The target is a VapC family toxin of a type II toxin-antitoxin system, from an Alphaproteobacteria bacterium: MRLLVDTHALLWWLTDNPRLSYAAEAAIADPDNDVFVSACIGYEIAYKQRLGRLPALPESLTRRLEREGIGAMPVSLGHALAAAALPGPHRDPWDRIMMAQALAEHCHVVTVDRVFADYNVPVLW

The starting binder is a nanobody, numbered sequentially rather than by an antibody scheme: QVQLVESGGGLVQAGGSLRLSCAASGFTVSGSQAYWYRQAPGKEREWVAAIRGEEDRTEYADSVKGRFTISRDNAKNTVYLQMNSLKPEDTAVYYCYVKKGYRYWGQGTQVTVSA

Here is the predicted structure of the unmutated complex.
Amino acid sequence: MRLLVDTHALLWWLTDNPRLSYAAEAAIADPDNDVFVSACIGYEIAYKQRLGRLPALPESLTRRLEREGIGAMPVSLGHALAAAALPGPHRDPWDRIMMAQALAEHCHVVTVDRVFADYNVPVLW
Amino acid sequence: QVQLVESGGGLVQAGGSLRLSCAASGFTVSGSQAYWYRQAPGKEREWVAAIRGEEDRTEYADSVKGRFTISRDNAKNTVYLQMNSLKPEDTAVYYCYVKKGYRYWGQGTQVTVSA
Repeated sequence: MRLLVDTHALLWWLTDNPRLSYAAEAAIADPDNDVFVSACIGYEIAYKQRLGRLPALPESLTRRLEREGIGAMPVSLGHALAAAALPGPHRDPWDRIMMAQALAEHCHVVTVDRVFADYNVPVLW
Repeated sequence: QVQLVESGGGLVQAGGSLRLSCAASGFTVSGSQAYWYRQAPGKEREWVAAIRGEEDRTEYADSVKGRFTISRDNAKNTVYLQMNSLKPEDTAVYYCYVKKGYRYWGQGTQVTVSA
């Protein structure tokens, strides 16, 4: 199974936070799954850290993802154009990019947020 | 060297019991998030039970609730799964999983429940 992990789920995974659901933990942990994060959430995390809205991690996000075997999924022009074209009122550009990436790359999104299902994105929680 | 080793699997009649052990070395299971998972032939791996944190908070999948008990012995650095009232549908490879910063998987132990 191909998984695209959202920002909150990733942060809860990295910090051993029990808010991560048991199903999400099982799926990310399963060595038979291919686990990715969007490059766009790397921007979101780093920007919030710069603003003081998230604490700095003990090591860089890049090194941590490499050690966890979590792939970084680049945002292509195709992903960005598809995200803009998604029908519906949701306005968060990072969510829309992840929706488009999940559809194009055949991923389930690991997220507590039900809005992804409204856009026919498979969700795991 | 970090290692998780499962034991206690085997063949058992329906209605019987088994206790699985997961012995850890190279790190301490105290305060960790520890889980049992299982995988039946031709099926995806599924979560069975969890024990998390210093307070040993436990959770169970609906399919095993009331029959299985997860526990942790910090002195022996071991996580257990007591399986009672076993059914043929409990037949699977059982995996120990522990997360304490990093994730660690055991290699699995076979449980077979005959009718």

The site is largely helical. The binder's CDR1, CDR2 and framework gather around target Tyr22, Glu25 and Ala26, while CDR3 reaches target Trp13, Ala29, the loop residue Asp16 and a charged patch of Arg64, Arg67 and Glu68. All structures and binding outcomes here are computed, not measured. Each design is built on the best so far, called the reference, and compared with it.

## Design 1: Gln33Asn

Binder Gln33, in CDR1, only grazes target Asp16 and Pro18. Gln33Asn is predicted to leave binding about as it is, and is not kept. The shorter amide still brushes Asp16, so little seems to change.

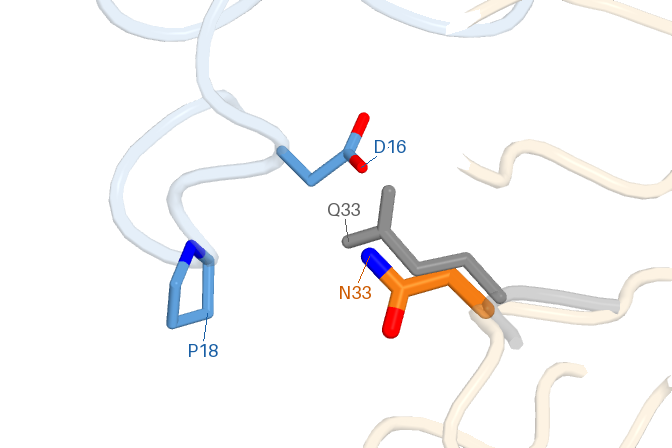
Gln33Asn near target Asp16 and Pro18, with the old side chain gray, the new one orange and target residues blue. These views use one predicted model apiece and draw its polar contacts as dashes; the text follows the consensus of the predictions, so the two can differ.

## Design 2: Arg52Leu + Arg103Trp

Binder Arg52, in CDR2, lies against target Tyr22 and hydrogen-bonds to it. Binder Arg103, in CDR3, rests on target Trp13 and bonds to the backbone of Ile28, Ala29 and Glu68. For this variant, the modelled interface binds far worse, and the reference stays. No reliable pose emerges. Losing both arginines' hydrogen bonds is a plausible cause, but the two substitutions cannot be separated here.

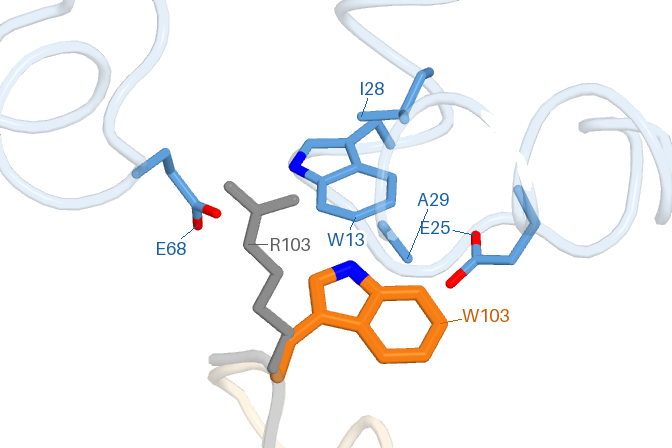
Arg103Trp, laid onto the earlier design's pose, with target Trp13, Glu25, Ile28, Ala29 and Glu68.

## Design 3: Arg52Met

Now binder Arg52, the partner of target Tyr22, changes alone. In the Arg52Met variant, the binder's predicted hold is weaker, so arginine remains. The complex cannot be placed with confidence. Methionine is long and flexible too, which suggests that the guanidinium group matters.

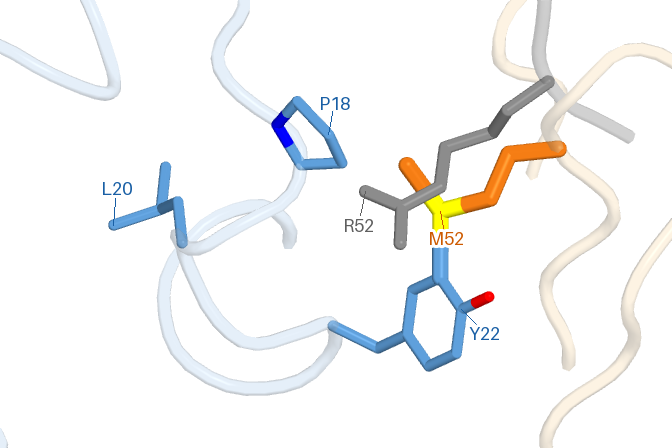
Arg52Met beside target Pro18, Leu20 and Tyr22.

## Design 4: Tyr97Val

Binder Tyr97, in CDR3, lies across target Glu25 and Ala29 and hydrogen-bonds to the glutamate. Should the binder carry Tyr97Val, its affinity is expected to fall sharply, and the substitution is dropped. There is no dependable pose, but valine cannot supply that bond and is probably too short to fill the space.

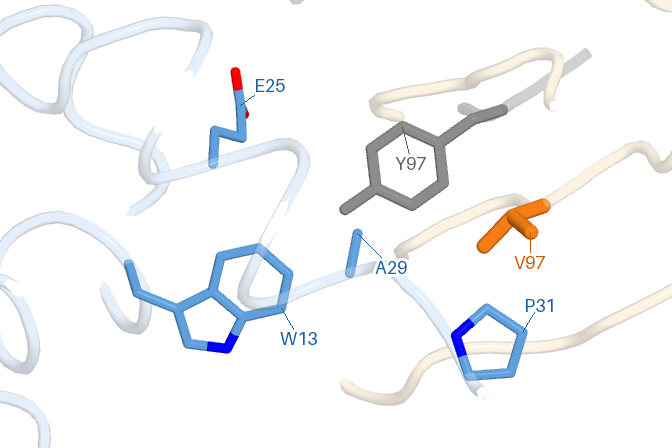
Tyr97Val with target Trp13, Glu25, Ala29 and Pro31.

## Design 5: Lys99Phe

Binder Lys99, in CDR3, lies against target Trp13, bonds to its backbone and forms a salt bridge with Asp16, though it sits near the like-charged Arg64. What Lys99Phe does to predicted binding is weaken it greatly, so lysine stays. The pose becomes uncertain. Lysine's polar contacts apparently outweigh any repulsion from Arg64.

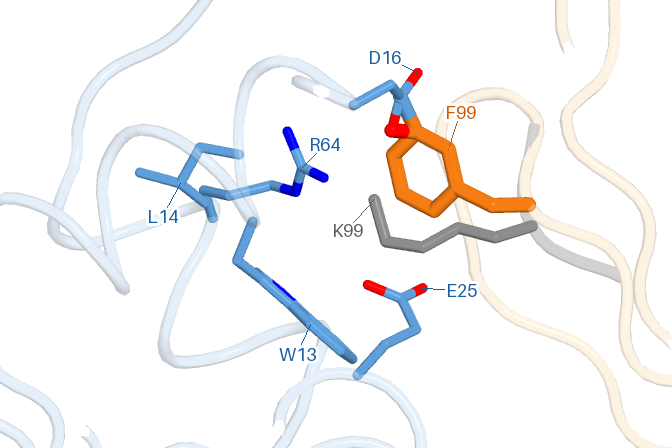
Lys99Phe among target Trp13, Leu14, Asp16, Glu25 and Arg64.

## Design 6: Tyr97Leu + Arg103Val

Binder Tyr97 bonds to target Glu25, and binder Arg103 to the target backbone. With both made aliphatic, the interface is computed to bind worse, and the pair is discarded. No trustworthy pose results. Neither new side chain can hydrogen-bond, a likely cost whose split between the two is unknown.

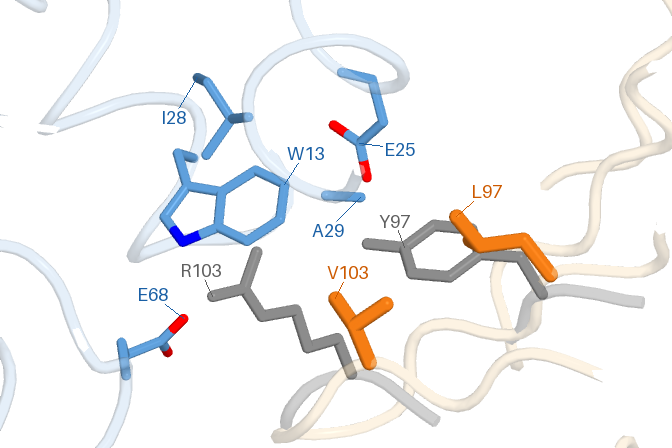
Tyr97Leu + Arg103Val with target Trp13, Glu25, Ile28, Ala29 and Glu68.

## Design 7: Lys99Trp

An indole replaces binder Lys99, which links target Trp13 and Asp16. In this variant the modelled hold is much weaker, and the reference stands. Again the binder finds no convincing placement. As with phenylalanine, aromatic bulk seems a poor exchange for a slender cation that can reach Asp16.

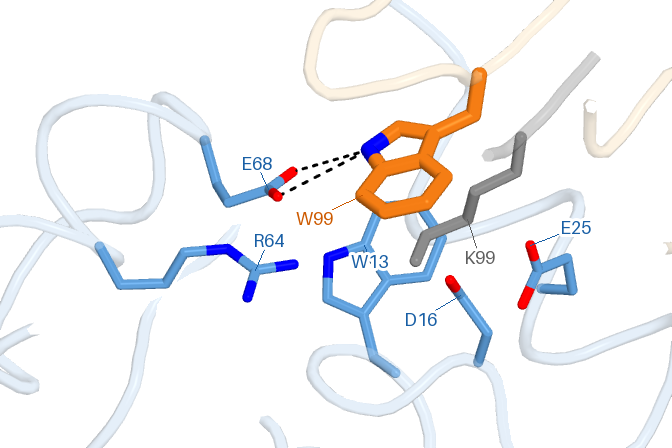
Lys99Trp among target Trp13, Asp16, Glu25, Arg64 and Glu68.

## Design 8: Arg103Gln

Binder Arg103 touches target Trp13 and the backbone of Ile28, Ala29 and Glu68. With Arg103Gln, affinity is expected to hold about steady, and the reference is unchanged. Glutamine stays against Trp13 and hydrogen-bonds to Glu68, perhaps offsetting the lost backbone bonds. Binder Tyr97 also loses its packing against target Glu25.

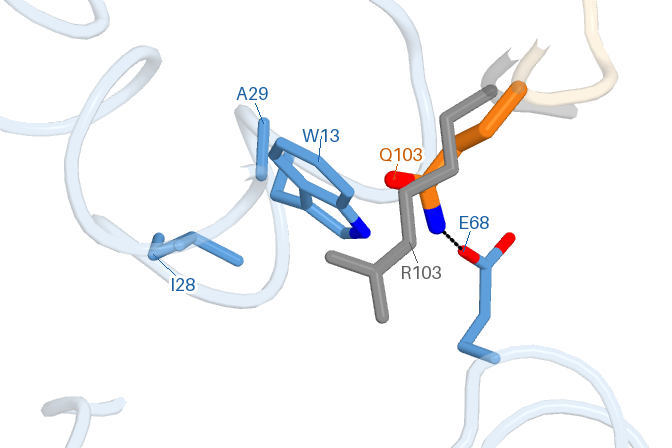
Arg103Gln with target Trp13, Ile28, Ala29 and Glu68.

## Design 9: Tyr97Ile

Isoleucine replaces binder Tyr97 over target Glu25 and Ala29. Its predicted effect is to weaken binding, so it is not kept. The geometry is unresolved, but like valine it branches at the beta carbon and offers Glu25 no hydroxyl, and either feature could hurt.

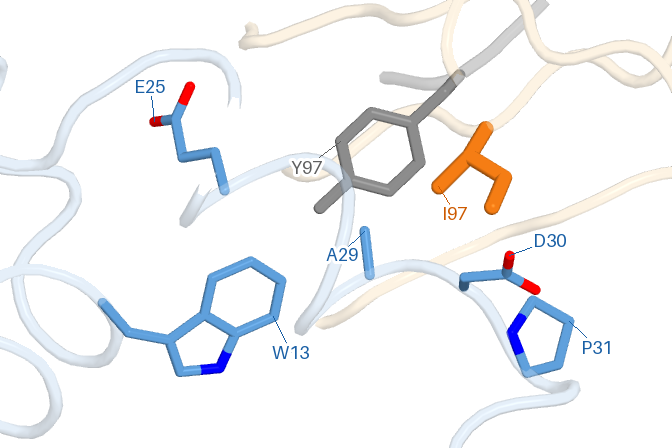
Tyr97Ile with target Trp13, Glu25, Ala29, Asp30 and Pro31.

## Design 10: Thr58Ile

Binder Thr58, in CDR2, has no persistent contact with the target. For the Thr58Ile variant, the modelled interface binds better, and this becomes the reference. Isoleucine makes no lasting contact either, although binder Lys99 now packs against target Asp16. The effect is presumably indirect, and the contacts do not show how it arises.

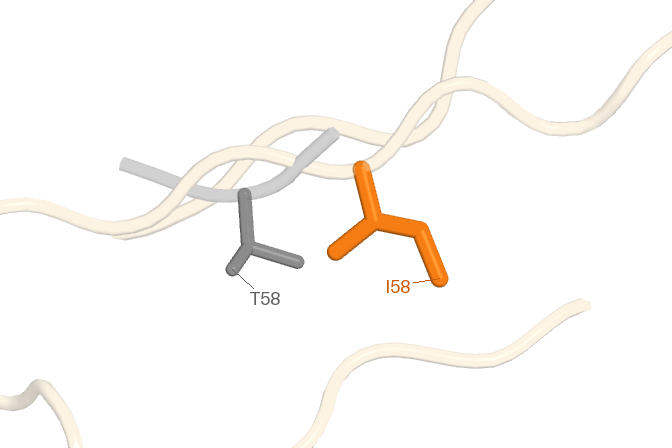
Thr58Ile, with no target residue near enough to draw.

## Design 11: Arg57Ser

Binder Arg57, next door, just brushes target Pro18. In the Arg57Ser variant the predicted hold is weaker, and the reference stays. Serine has no stable target contact. Meanwhile binder Tyr102 gains packing against target Arg67, and binder Arg103 loses it against target Ala29. These small changes do not clearly explain the decline.

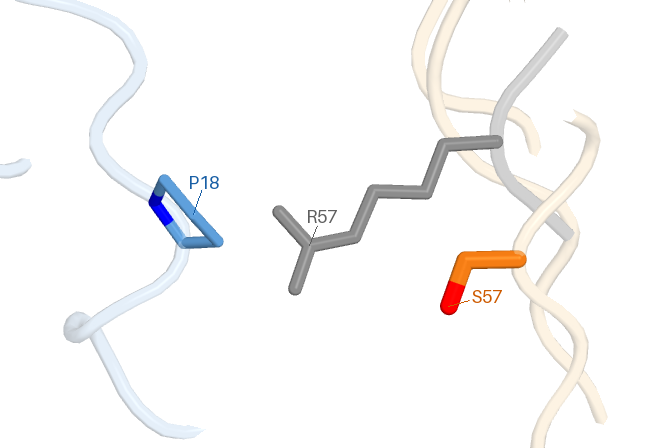
Arg57Ser near target Pro18.

## Design 12: Arg103Gln

In the current reference, binder Arg103 lies against target Trp13 and Ala29, and holds Glu68 through a salt bridge and a backbone bond. Should this binder carry Arg103Gln, its computed affinity rises, and the substitution is carried forward. Glutamine keeps only the packing, so the contacts leave the gain unexplained. The same substitution was neutral before Thr58Ile, which points to a dependence on background.

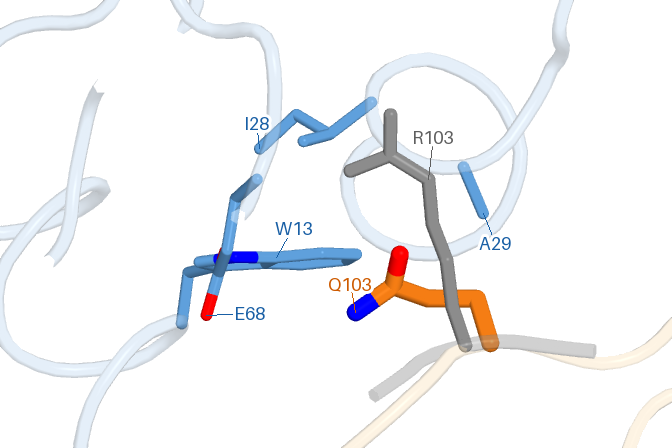
Arg103Gln beside target Trp13, Ile28, Ala29 and Glu68.

## Design 13: Ser30Asp

Binder Ser30, in CDR1, makes no sustained target contact. Ser30Asp leaves predicted binding much as it is, and is not adopted. The aspartate finds no partner either, probably lying too far out to matter.

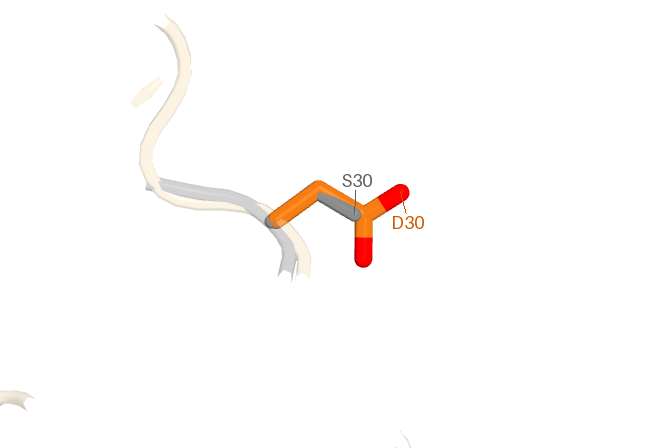
Ser30Asp, with no target residue close enough to show.

## Design 14: Gln33His + Arg57Ser

Binder Gln33 now rests against target Asp16, while binder Arg57 has no regular partner. For the double variant, the interface is predicted to bind better, and both substitutions enter the reference.

The pose shifts. His33 touches target Asp16 and Glu25, hydrogen-bonding to the backbone of Asp16 and to Glu25, and the Ser57 backbone bonds to target Tyr22. Binder Tyr35 gains bonds to Glu25 and the Tyr22 backbone, plus packing against target Ala26. In exchange, binder Tyr37 and Glu59 lose their bonds to Tyr22, and binder Tyr97 its bond to Glu25. The rebuilt network likely accounts for the gain. Arg57Ser alone was unfavorable in an earlier background, but histidine is untested alone, so the credit belongs to the pair.

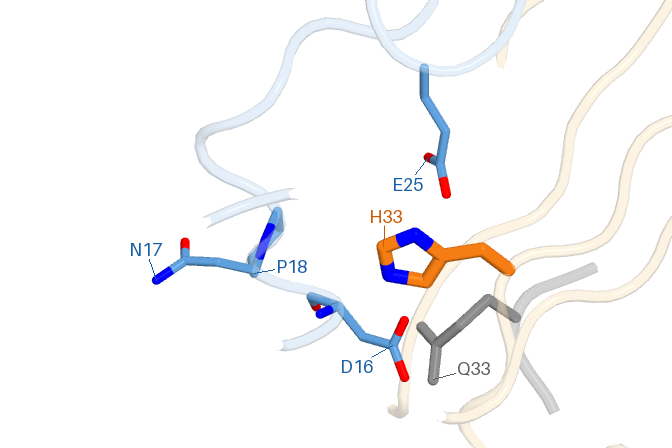
Gln33His with target Asp16, Asn17, Pro18 and Glu25.

## Design 15: Tyr102Glu

Binder Tyr102, in CDR3, lies against target Arg64 and Arg67 and hydrogen-bonds to the target's Glu59. In the Tyr102Glu variant the modelled hold is stronger, making it the reference. Glutamate forms a salt bridge with Arg67, and binder Trp47 adds contact with target Ala23. Matching the arginine's charge seems worth more than the ring's contacts and two bonds lost elsewhere, from binder Gly101 and Gln103 to target Arg64 and Glu68 respectively.

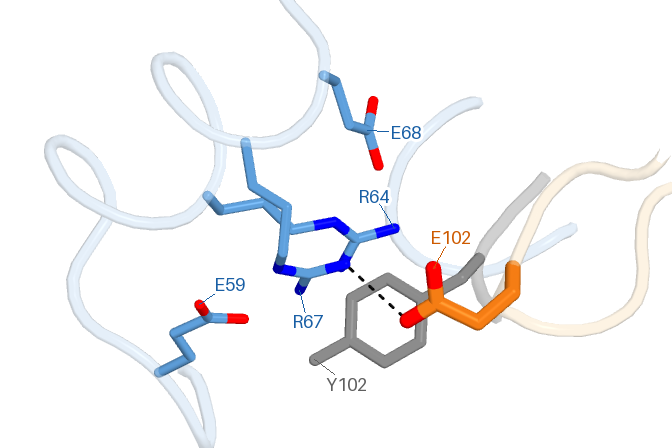
Tyr102Glu with target Glu59, Arg64, Arg67 and Glu68.

## Design 16: Tyr97Met

Binder Tyr97 by now touches only target Ala29. With Tyr97Met, affinity is expected to stay about level, and tyrosine is retained. Methionine keeps that contact. Binder Arg45 gains a salt bridge to target Asp32 and binder Gly101 regains its bond to target Arg64, but binder Glu102 nears the like-charged target Glu59 and binder Trp47 leaves target Ala23. Tyrosine may be replaceable now that its Glu25 bond is gone, or methionine may simply fit better than branched residues.

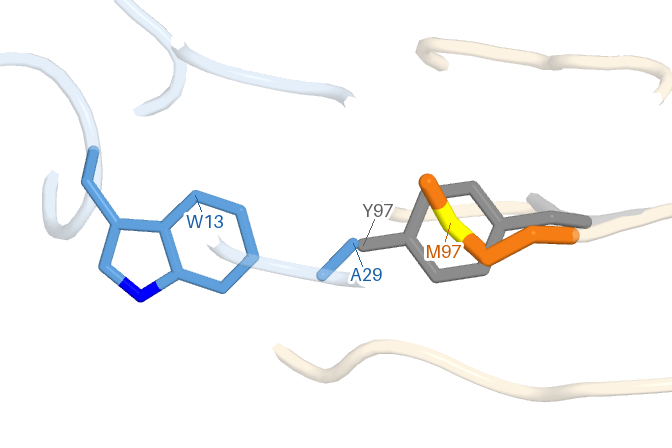
Tyr97Met beside target Trp13 and Ala29.

## Design 17: Tyr35Asp

Binder Tyr35, in CDR1, covers target Tyr22, Glu25 and Ala26, bonding to Glu25 and the Tyr22 backbone. What Tyr35Asp does to computed binding is weaken it severely, and it is rejected. No credible pose remains. Aspartate removes the ring and probably sets a repelling charge beside Glu25.

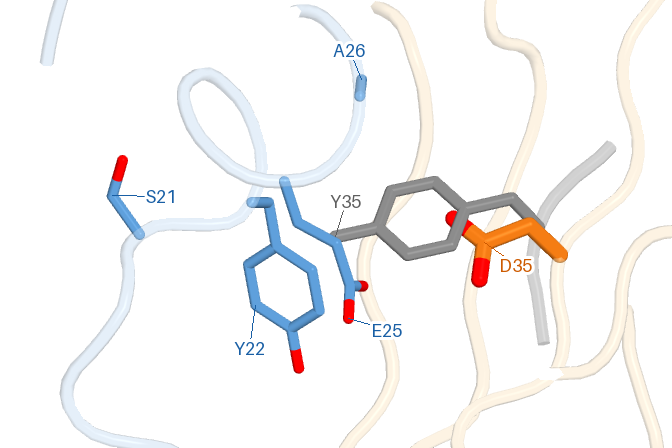
Tyr35Asp with target Ser21, Tyr22, Glu25 and Ala26.

## Design 18: Ser57Ile

Binder Ser57 bonds to target Tyr22 through its own backbone. For the Ser57Ile variant, the predicted interface binds worse, so serine stays. The backbone bond survives, and binder Gln39 even gains one to target Asp32, so the contacts do not account for the loss.

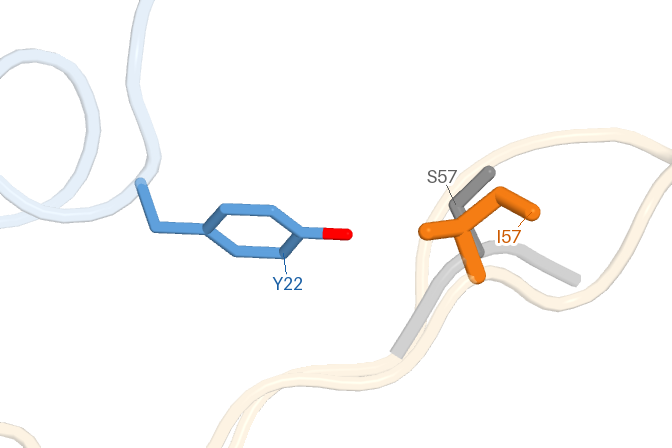
Ser57Ile beside target Tyr22.

## The final design

The best design is design 15, carrying Gln33His + Arg57Ser + Thr58Ile + Tyr102Glu + Arg103Gln. It is predicted to bind far better than the start, with a confidently modelled interface.

Its sequence is: QVQLVESGGGLVQAGGSLRLSCAASGFTVSGSHAYWYRQAPGKEREWVAAIRGEEDSIEYADSVKGRFTISRDNAKNTVYLQMNSLKPEDTAVYYCYVKKGEQYWGQGTQVTVSA

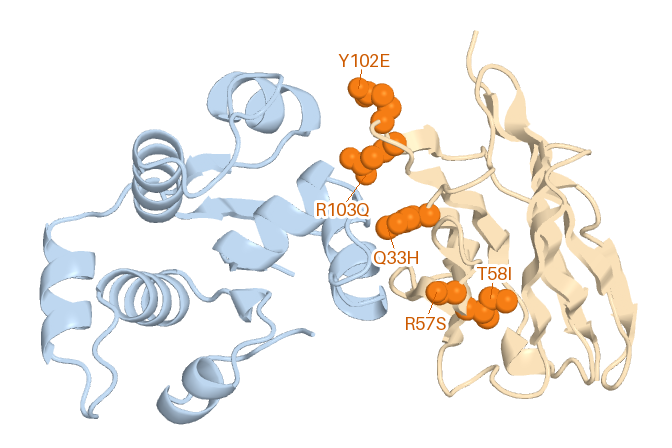
The final complex, with the target pale blue, the binder pale orange and side chains that differ from the start as orange spheres.

## What this target wants

The predictions favor side chains that both pack and hydrogen-bond around target Tyr22 and Glu25. Binder Tyr35 does this, as does His33, introduced together with Ser57. So does binder Arg52, which in the final model lies on Tyr22, forms a salt bridge with Glu25 and bonds to the backbone of target Pro18 and Leu20. Framework Tyr37, Trp47 and Trp105 add aromatic packing, though none is varied.

In CDR3, the models prefer complementary charges: binder Lys99 for target Asp16, and binder Glu102 for target Arg67. Neutral glutamine at binder 103 suits target Trp13, and is preferred once isoleucine occupies binder 58, just outside the interface. Binder 97 takes tyrosine or, in the final background, methionine.

The predictions argue against aromatics at binder 99, aspartate at 35, methionine for Arg52, isoleucine at 57 and, at least in the starting pose, branched aliphatics at 97. Wherever a hydrogen-bonding side chain at this interface gives up its bond for a hydrophobic replacement, predicted binding suffers.